# Side-chain chemistry of a minibinder for the arginine repressor

The site on the arginine repressor addressed here poses a mixed chemical problem. Exposed leucines lie next to glutamine, arginine and acidic side chains, so a binder must cover nonpolar surface while accommodating polar groups that would otherwise be solvated by water. All structures and binding outcomes described here are computational estimates, and none has been measured.

Target sequence: MTENLTRAFKELLNQERFGSQSEIVDALKKQGFTGINQSKISRMLSKFGAVRTRNTKMEMVYCLPNELSVPNTSSPLKNLVLDVDHNAMLIVIKTTPGAAQLIARLLDSIGKSEGILGTIAGDDTIFVTPTNNKPIDELLQNIQRLFENTL

Starting sequence of the 68-residue binder: QRRFSLEDLEELAEEYIEEFERYDNEDIRRAAREARRMLEELKRDPTHERLARFARYMNSVFDMARRQ

Structure prediction before any mutation:
């Protein structure tokens, strides 16, 4: 039950549509969390480091900008890329929340010369297709080197 | 093979922002101006938190532009 509340809370903030704590309370009550109140939401916002940001409609909303990553002294692009793997036909890249489209477009910028035929990106997942003449294992290794994710 | 740098991402993002600032849609143009403000903040102090937030914001602008 508490795990379900935390999950629902994080999902709401990832929508970047809620500008007040009362809106968050109301949305959670609609999902069945009837014991929630603004005091508990205020503590959860603080606990998870929520900040205010401007969404694409220029509204100030709550979001969780860095819950999934650990800061370090260097901030290269490798920290946005969490995993790179393949299933023999497609390369799958997992990113931090919300980073997939920007990373996918960066990959597209090097394009067919590096064996990337195309990409499809969601919120945290990128599918990459190789060109006909690029072995998928070779493309995987090249992508890992681009982001230093050869661990 | 060279590695992607933060500068590579900043240059790419700047190109998209410039494109969006020319859209015939005021909501997209306004979102592009906010994205530019966030990019300038990122350039001055490139923390992981700012990078992640910028990437999420750009993702939303890409989605908005796609729905045109």
């Amino acid at each position: 039950m508490t795990e379900n509340l935390t999950r629902a809370f994080k999902e709401l903030l990832n929508q970047e549509r809620f500008g007040s704590q009362s809106e968050i309370v109301d949305a959670l009550k609609k999902q069945g969390f009837t014991g929630i109140n603004q005091s508990k939401i205020s503590r959860m916002l603080s606990k998870f480091g929520a900040v205010r940001t401007r969404n694409t409609k220029m509204e100030m909303v709550y979001c969780l900008p860095n819950e999934l990553s650990v800061p370090n002294t260097s901030s290269p692009l490798k920290n946005l890329v969490l995993d790179v793997d393949h299933n023999a036909m497609l390369i799958v890249i997992k990113t931090t929340p919300g980073a997939a489209q920007l990373i996918a477009r960066l990959l597209d910028s090097i394009g067919k010369s590096e064996g990337i035929l195309g990409t499809i990106a969601g919120d945290d997942t990128i599918f990459v297709t190789p060109t006909n003449n690029k072995p998928i294992d070779e493309l995987l290794q090249n992508i890992q080197r681009l982001f230093e994710n050869t661990l | 093979q060279r590695r992607f740098s933060l500068e590579d991402l900043e240059e790419l993002a700047e190109e998209y922002i410039e494109e969006f600032e020319r859209y015939d849609n005021e909501d997209i143009r306004r979102a592009a101006r906010e994205a530019r403000r966030m990019l300038e903040e990122l350039k001055r102090d490139p923390t992981h938190e700012r990078l992640a937030r910028f990437a999420r914001y750009m993702n939303s602008v890409f989605d908005m532009a796609r729905r045109q």

The starting binder meets the target through its N-terminal loop, helix 1 and helix 3. The loop lies near target Leu146 and Phe147, helix 1 crosses target Leu77, Leu102, Arg105 and Leu106, and helix 3 runs from target Asn79 and Leu80 toward Gln101. Each variant makes two changes in the incumbent, meaning the best binder so far, and is compared with it.

## Helices 1 and 3 at the nonpolar face

For the variant Arg56 to Ala with Tyr57 to Ala, predicted target affinity is much lower than the incumbent's. In helix 3, Arg56 rests against target Pro97 and Gly98, while Tyr57 makes no consistent target contact. The variant has no reliably modelled pose. Shortening both side chains may remove cover from the target loop or support from the binder's fold, and the two effects cannot be separated.

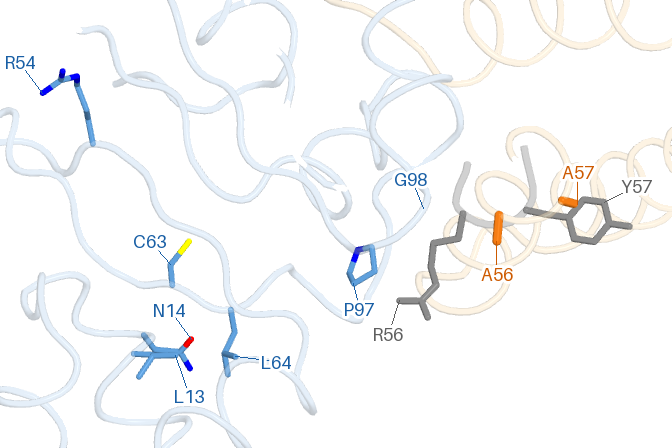
Arg56 to Ala and Tyr57 to Ala near target Pro97 and Gly98, with old side chains gray, new ones orange and target residues blue. Here and below, any dashes link polar atoms that lie close in one sampled model; the description keeps to bonds found in a majority of the models.

Once Leu9 to Phe and Glu34 to Pro are considered, binding is expected to decrease sharply. Leu9, in helix 1, sits against target Leu77 and Leu102, whereas Glu34, in helix 2, is away from the interface. No dependable complex emerges. A rigid ring could crowd the leucines, and proline could disrupt helix 2 because it lacks a backbone amide hydrogen.

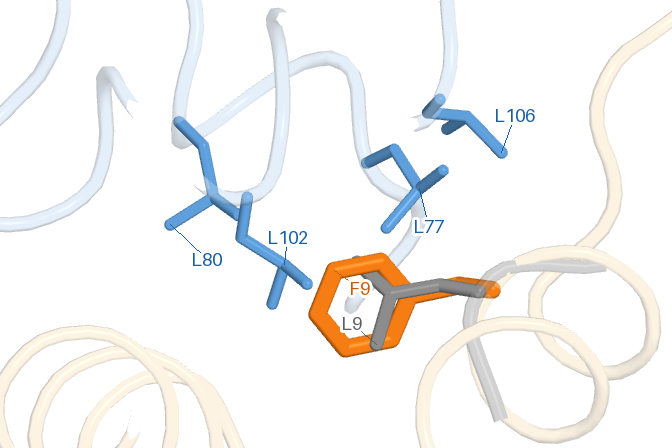
Leu9 to Phe, laid onto the earlier pose, with target Leu77, Leu80, Leu102 and Leu106.

With Leu6 to Ile and Leu9 to Phe in the sequence, affinity is predicted to be far lower. Leu6, also in helix 1, only grazes target Leu77, and the variant's placement is again uncertain. The loss recurs without proline, which casts suspicion on Phe9, although the β-branched Ile6 may contribute.

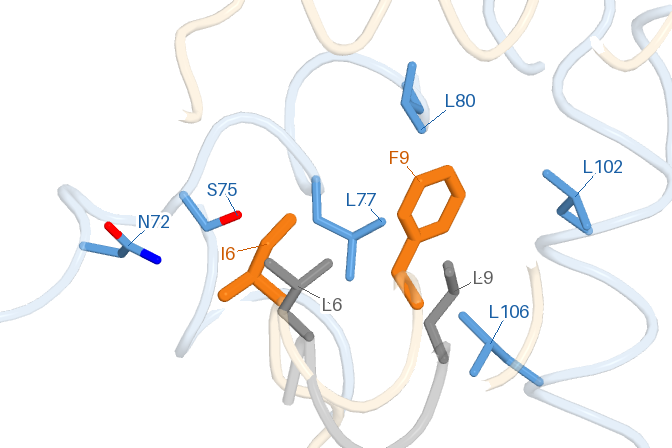
Leu6 to Ile and Leu9 to Phe beside target Ser75, Leu77, Leu102 and Leu106.

In the model, Leu9 to Lys and Phe62 to Tyr render the binder much less sticky toward the target. Phe62, in helix 3, covers target Gln101, Leu102 and Arg105 in the incumbent, but the variant finds no convincing pose. Tyrosine adds only a hydroxyl, whereas Lys9 brings a charge to a spot between target leucines, plausibly the greater cost.

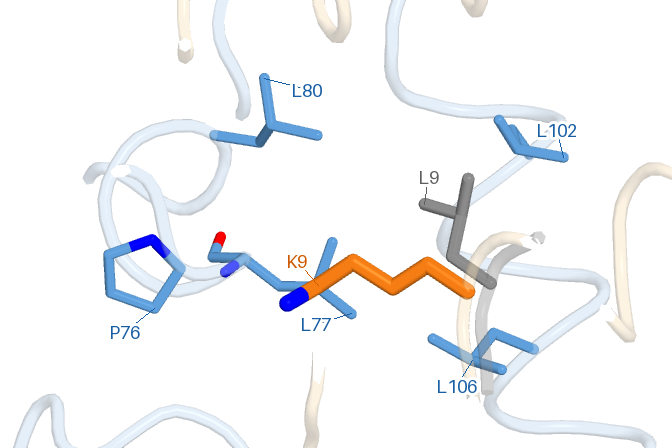
Leu9 to Lys, laid onto the earlier pose, with target Leu77, Leu80, Leu102 and Leu106.

## Helix 3 along the target's Pro97 to Gln101 edge

The next variant places Arg56 to Lys and Asn59 to Lys on the binder; predicted affinity roughly matches the incumbent's. Lys56 keeps target Gly98, leaves Pro97 and forms a salt bridge with the target's Glu16. Lys59 lies against target Gly98, Gln101 and Asp123, but the hydrogen bonds from binder positions 59 and 63 to Gln101 disappear. Gains and losses may cancel, and the incumbent stays.

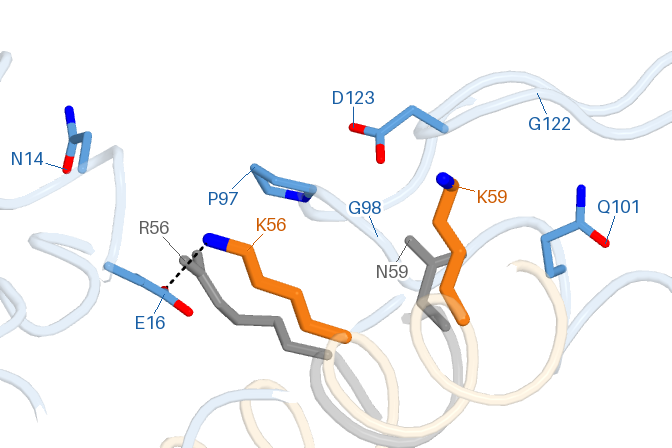
Arg56 to Lys and Asn59 to Lys with target Glu16, Gly98, Gln101 and Asp123.

Carrying Ala31 to Met and Arg56 to Met, the binder is expected to attach about as firmly as before. Position 31, in helix 2, stays clear of the target, and Met56 reproduces the arginine's contact with target Pro97 and Gly98. A long side chain without a charge thus appears sufficient here. Neither change is kept.

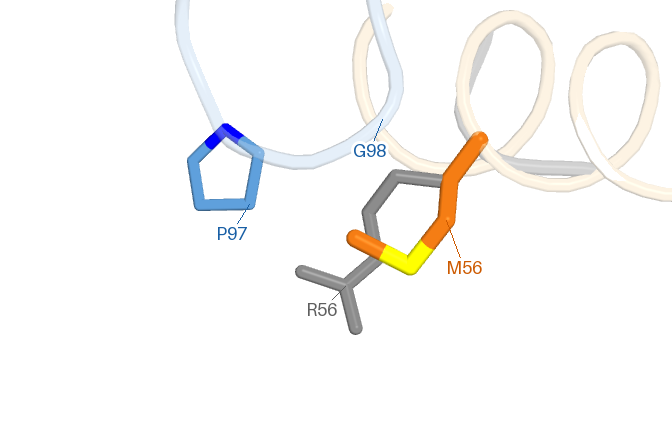
Arg56 to Met beside target Pro97 and Gly98, with the old binder laid onto the new pose.

For Glu34 to Asp with Asp63 to Asn, predicted affinity is much higher than the incumbent's. Position 34 still makes no regular target contact, and Asn63, in helix 3, hydrogen-bonds to target Gln101 as Asp63 does. These contacts do not explain the gain. A neutral amide may be easier to desolvate than a carboxylate, but an indirect effect of Asp34 is also possible. Both changes enter the incumbent.

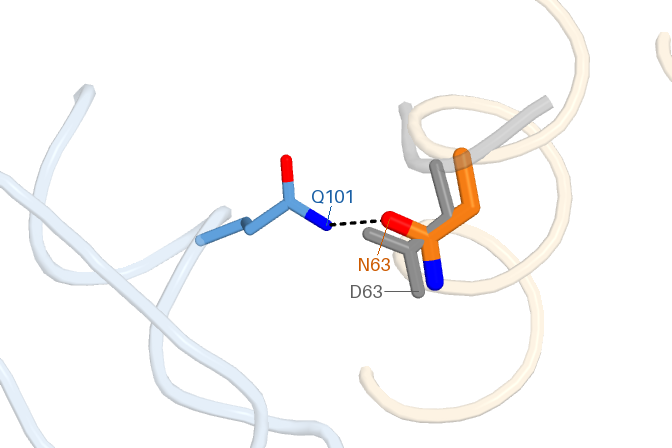
Asp63 to Asn beside target Gln101.

## The N-terminal loop and neighbouring helices

Once Phe4 to Leu and Asp8 to Phe are considered, binding is expected to fall steeply. Leu4 reaches the same target residues as Phe4 (Leu106, Leu107, Ile110, Leu146 and Phe147), but the loop's backbone hydrogen bond to Leu146 is lost. In helix 1, Phe8 presses against target Leu106 and Ile110, where Asp8 only brushes Leu106. The new ring may unseat the loop despite adding nonpolar contact.

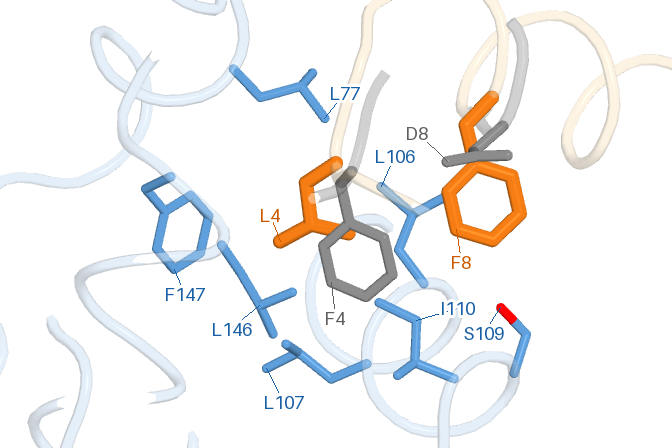
Phe4 to Leu and Asp8 to Phe with target Leu106, Ile110, Leu146 and Phe147.

With Gln1 to Val and Leu6 to Phe in the sequence, affinity is predicted to be lower. The binder's first residue moves from target Arg145 to Asn142 and Leu146, and Phe6 leans on target Pro76, which Leu6 scarcely reaches. The contacts give no clear cause, but extra hydrophobic surface at the rim brings no net benefit here.

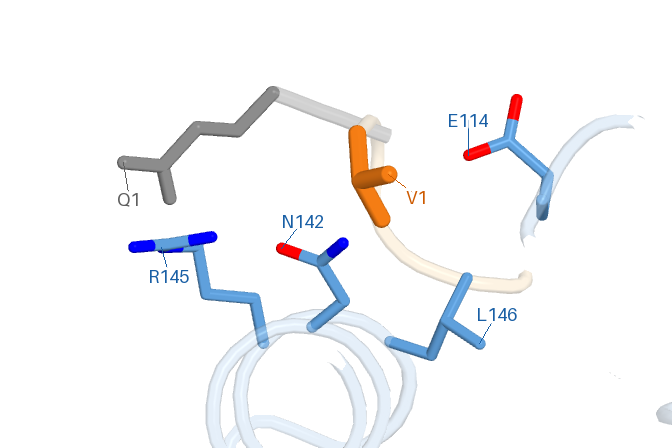
Gln1 to Val near target Asn142, Arg145 and Leu146, with the old binder laid onto the new pose.

In the model, Phe4 to Leu and Tyr16 to Glu make the binder stickier toward the target. Leu4 contacts target Leu106, Leu146 and Phe147, giving up Leu107 and Ile110, and this time the backbone hydrogen bond survives. In helix 1, Glu16 replaces the tyrosine's hydrogen bond to target Arg105 with a salt bridge, and binder Arg3 gains contact with target Thr150. Charge pairing is a plausible source of the gain, though it is not isolated. Both changes are carried forward, so Leu4 need not have caused the earlier loss alongside Phe8.

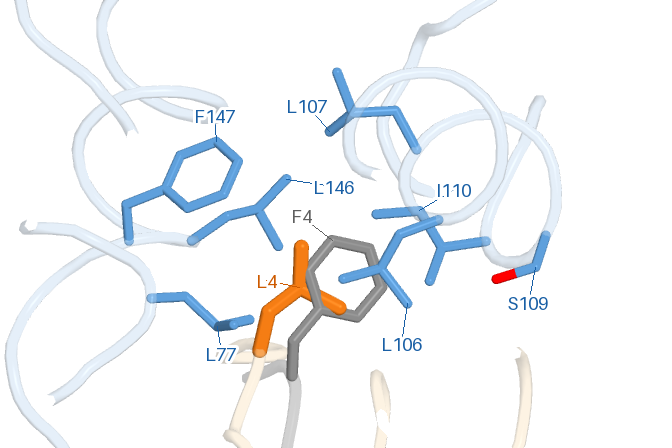
Phe4 to Leu with target Leu106, Leu107, Ile110, Leu146 and Phe147.

Another variant puts Arg3 to Pro and Glu11 to Arg on the binder; predicted affinity is about level with the incumbent's. Pro3 rests against target Glu148, giving up the arginine's salt bridge there and its contact with Thr150. Position 11, in helix 1, stays off the target. Binder Gln1 picks up target Glu114 as binder Arg2 leaves Leu146, suggesting an adaptable terminus. The incumbent is retained.

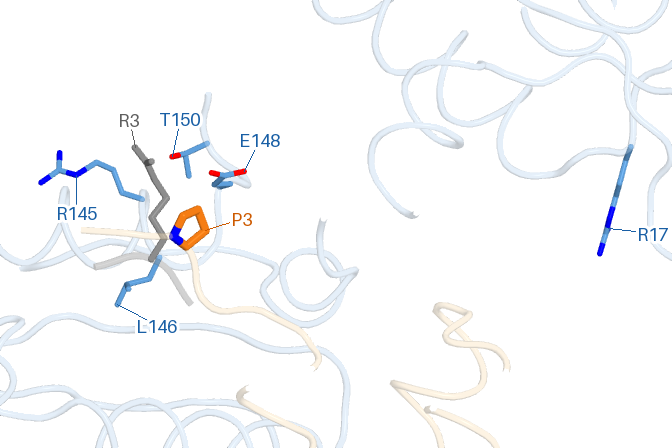
Arg3 to Pro near target Leu146, Glu148 and Thr150.

Carrying Leu4 to Ile and Phe62 to Ser, the binder is expected to attach far less firmly. Its position on the target becomes unreliable, so no new contacts can be assigned. Serine is too small to replace the ring over target Gln101, Leu102 and Arg105, and isoleucine may fit differently beside target Leu146. Either could be responsible.

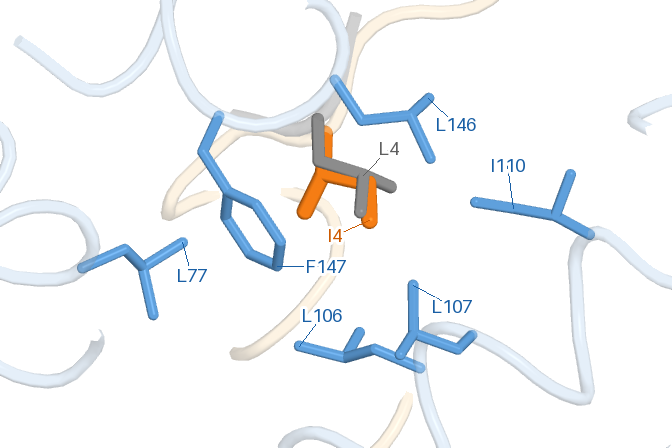
Leu4 to Ile with target Leu106, Ile110, Leu146 and Phe147.

For Leu6 to His with Phe54 to Gln, predicted affinity is much lower. Phe54, in helix 3, lies against target Leu102, whereas Gln54 makes no lasting contact. His6 meets target Pro76, in place of the leucine's faint contacts with Ser74, Ser75 and Leu77. The binder shifts, its Leu12 reaching target Leu102 and its Arg3 leaving Thr150. Losing the aromatic partner of Leu102 is a likely contributor.

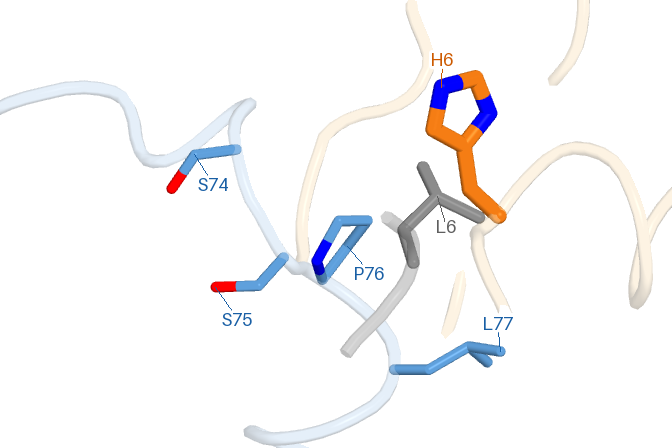
Leu6 to His beside target Ser74, Ser75, Pro76 and Leu77.

Once Arg2 to Pro and Arg3 to Pro are considered, binding is expected to stay level. Arg2 contacts target Glu114 and Leu146, while Pro2 only skims Leu146. Pro3 again trades the salt bridge to target Glu148 for simple contact, and binder Gln1 reaches Glu114. These arginines seem dispensable, perhaps because exposed ion pairs are screened by water. The prolines are not adopted.

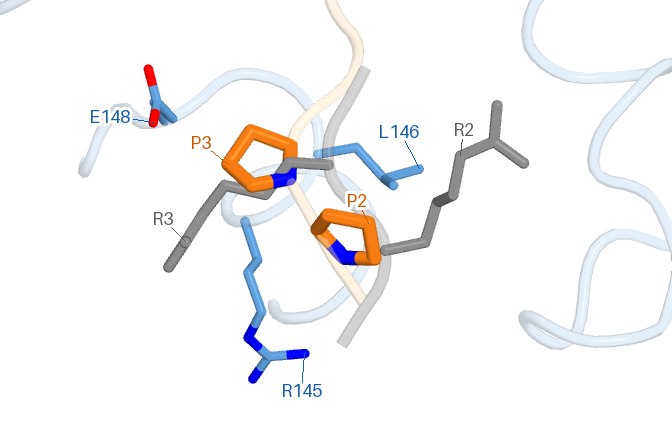
Arg2 to Pro and Arg3 to Pro near target Arg145, Leu146 and Glu148, with the old binder laid onto the new pose.

## Around target Arg105 and Ala99

With Glu16 to Asp and Phe62 to Tyr in the sequence, affinity is predicted to be essentially unchanged. The shorter Asp16 keeps the salt bridge to target Arg105 with less side-chain packing, and Tyr62 covers target Gln101, Leu102 and Arg105 as phenylalanine does. The incumbent stays. Tolerance of Tyr62 here points toward Lys9 as the problem in their earlier pairing.

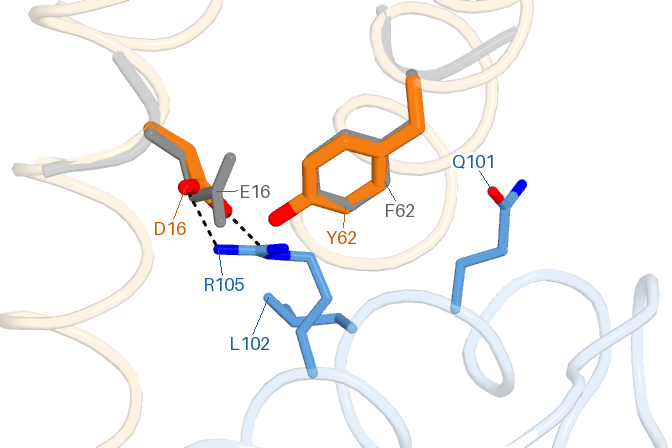
Glu16 to Asp and Phe62 to Tyr with target Gln101, Leu102 and Arg105.

In the model, Leu12 to Val and Ala52 to Gln render the binder stickier toward the target. Val12, in helix 1, preserves the leucine's contacts with target Arg105 and Leu106. In helix 3, Ala52 hardly reaches target Leu80, but Gln52 extends to hydrogen-bond with target Thr96 and the backbone of Pro97, while binder Arg56 loses contact with Pro97. The new bonds offer a reasonable explanation, although Val12 may also help. Both changes join the incumbent.

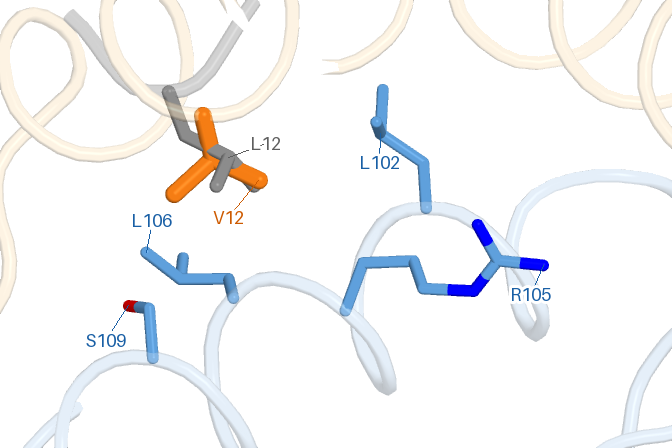
Leu12 to Val beside target Leu102, Arg105, Leu106 and Ser109.

A further variant places Glu11 to Arg and Ala55 to Val on the binder; predicted affinity is similar to the incumbent's. Arg11 again makes no persistent target contact. Val55, in helix 3, keeps the alanine's contact with target Ala99 and adds Leu80, and binder Ala13 meets target Leu102. There appears to be room for a slightly larger nonpolar group, but no advantage, and the variant is set aside.

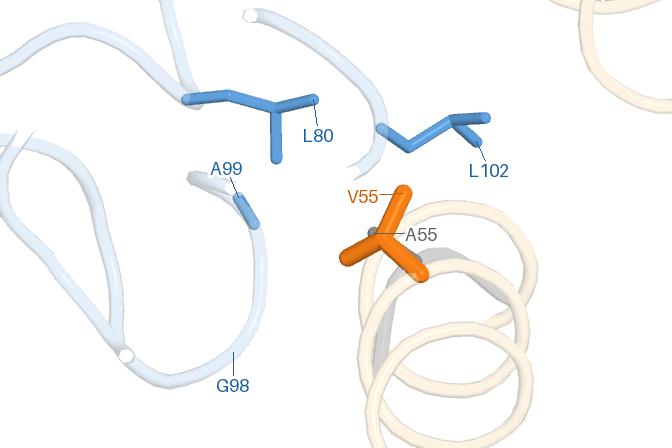
Ala55 to Val with target Leu80, Gly98, Ala99 and Leu102.

Carrying Ser5 to Gln and Ala55 to Ser, the binder is expected to attach much less firmly. Loop position 5 remains at the margin of target Leu77, and Ser55 still meets target Ala99. However, binder Gln52 loses its hydrogen bond to target Thr96, and binder Arg2 leaves target Leu146. A hydroxyl may be costly in this nonpolar spot, or removing Ser5 may weaken the capping of helix 1.

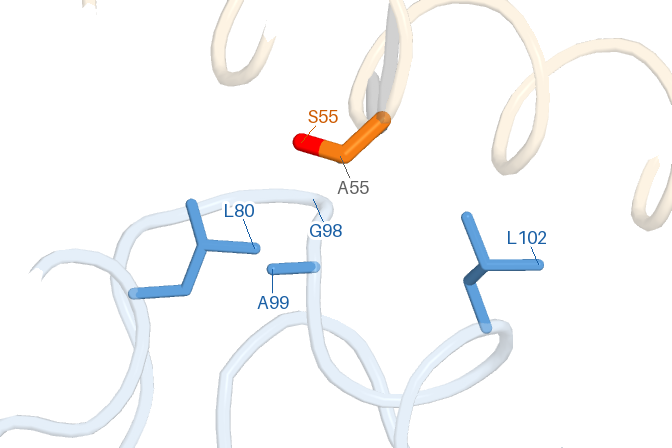
Ala55 to Ser with target Leu80, Gly98, Ala99 and Leu102.

For Arg2 to Lys with Phe62 to Leu, predicted affinity is far below the incumbent's. Lys2 keeps target Leu146 and adds Glu114. Leu62 retains only target Gln101, leaving Leu102 and Arg105, and binder Asn59 and Asn63 lose their hydrogen bonds to Gln101. A new salt bridge from binder Glu19 to target Arg105 does not compensate. Since position 2 tolerates even proline, loss of the ring is the likelier cause.

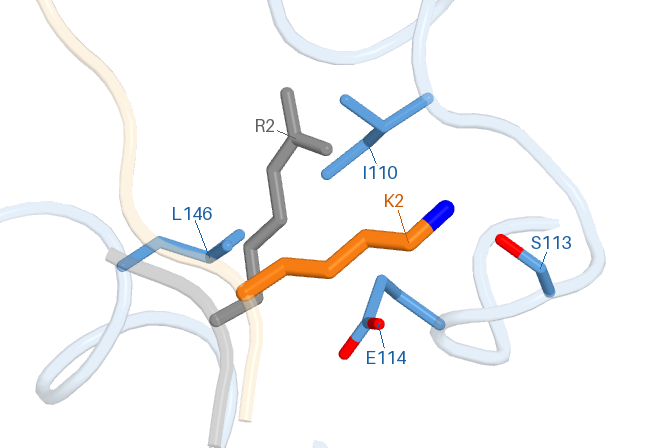
Arg2 to Lys near target Ile110, Ser113, Glu114 and Leu146.

## The interface as a whole

The best design combines Phe4 to Leu, Leu12 to Val, Tyr16 to Glu, Glu34 to Asp, Ala52 to Gln and Asp63 to Asn. Its interface is modelled with confidence, and its predicted binding is much stronger than that of the starting binder.

Final sequence: QRRLSLEDLEEVAEEEIEEFERYDNEDIRRAARDARRMLEELKRDPTHERLQRFARYMNSVFNMARRQ

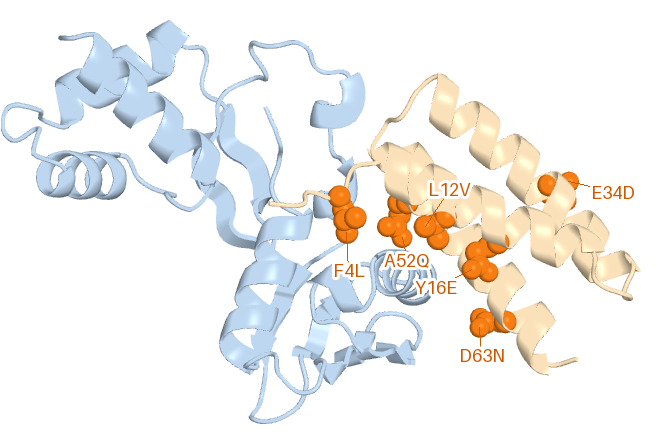
The final complex, with the target pale blue, the binder pale orange and side chains that differ from the start shown as orange spheres.

Because the changes come in pairs, preferences at single positions remain inferences. The predictions favor a closely fitted nonpolar centre. On the binder, this means leucine at 9 against target Leu77, Leu102 and Leu106, phenylalanine at 54 against target Leu102, and an aromatic ring at 62 across target Gln101, Leu102 and Arg105. Small nonpolar side chains suit positions 12 and 55. Position 4 takes leucine or phenylalanine beside target Leu146 and Phe147, with its backbone hydrogen bond to Leu146 intact.

Around this centre, the predictions favor matched polar partners: a carboxylate at binder position 16 for target Arg105, glutamine at 52 for target Thr96 and the Pro97 backbone, and asparagine at 63 for target Gln101, which binder Asn59 and Arg66 also engage. Binder positions 2, 3 and 11 appear permissive, and 56 accepts other long side chains.

The predictions disfavor variants with a ring or charge at binder position 9, a nonaromatic residue at 62, a polar residue at 54 or 55, added bulk at 6 or 8, or alanine at both 56 and 57. Extra contacts at the rim are not expected to repay a disturbed centre or the loss of its surrounding hydrogen bonds.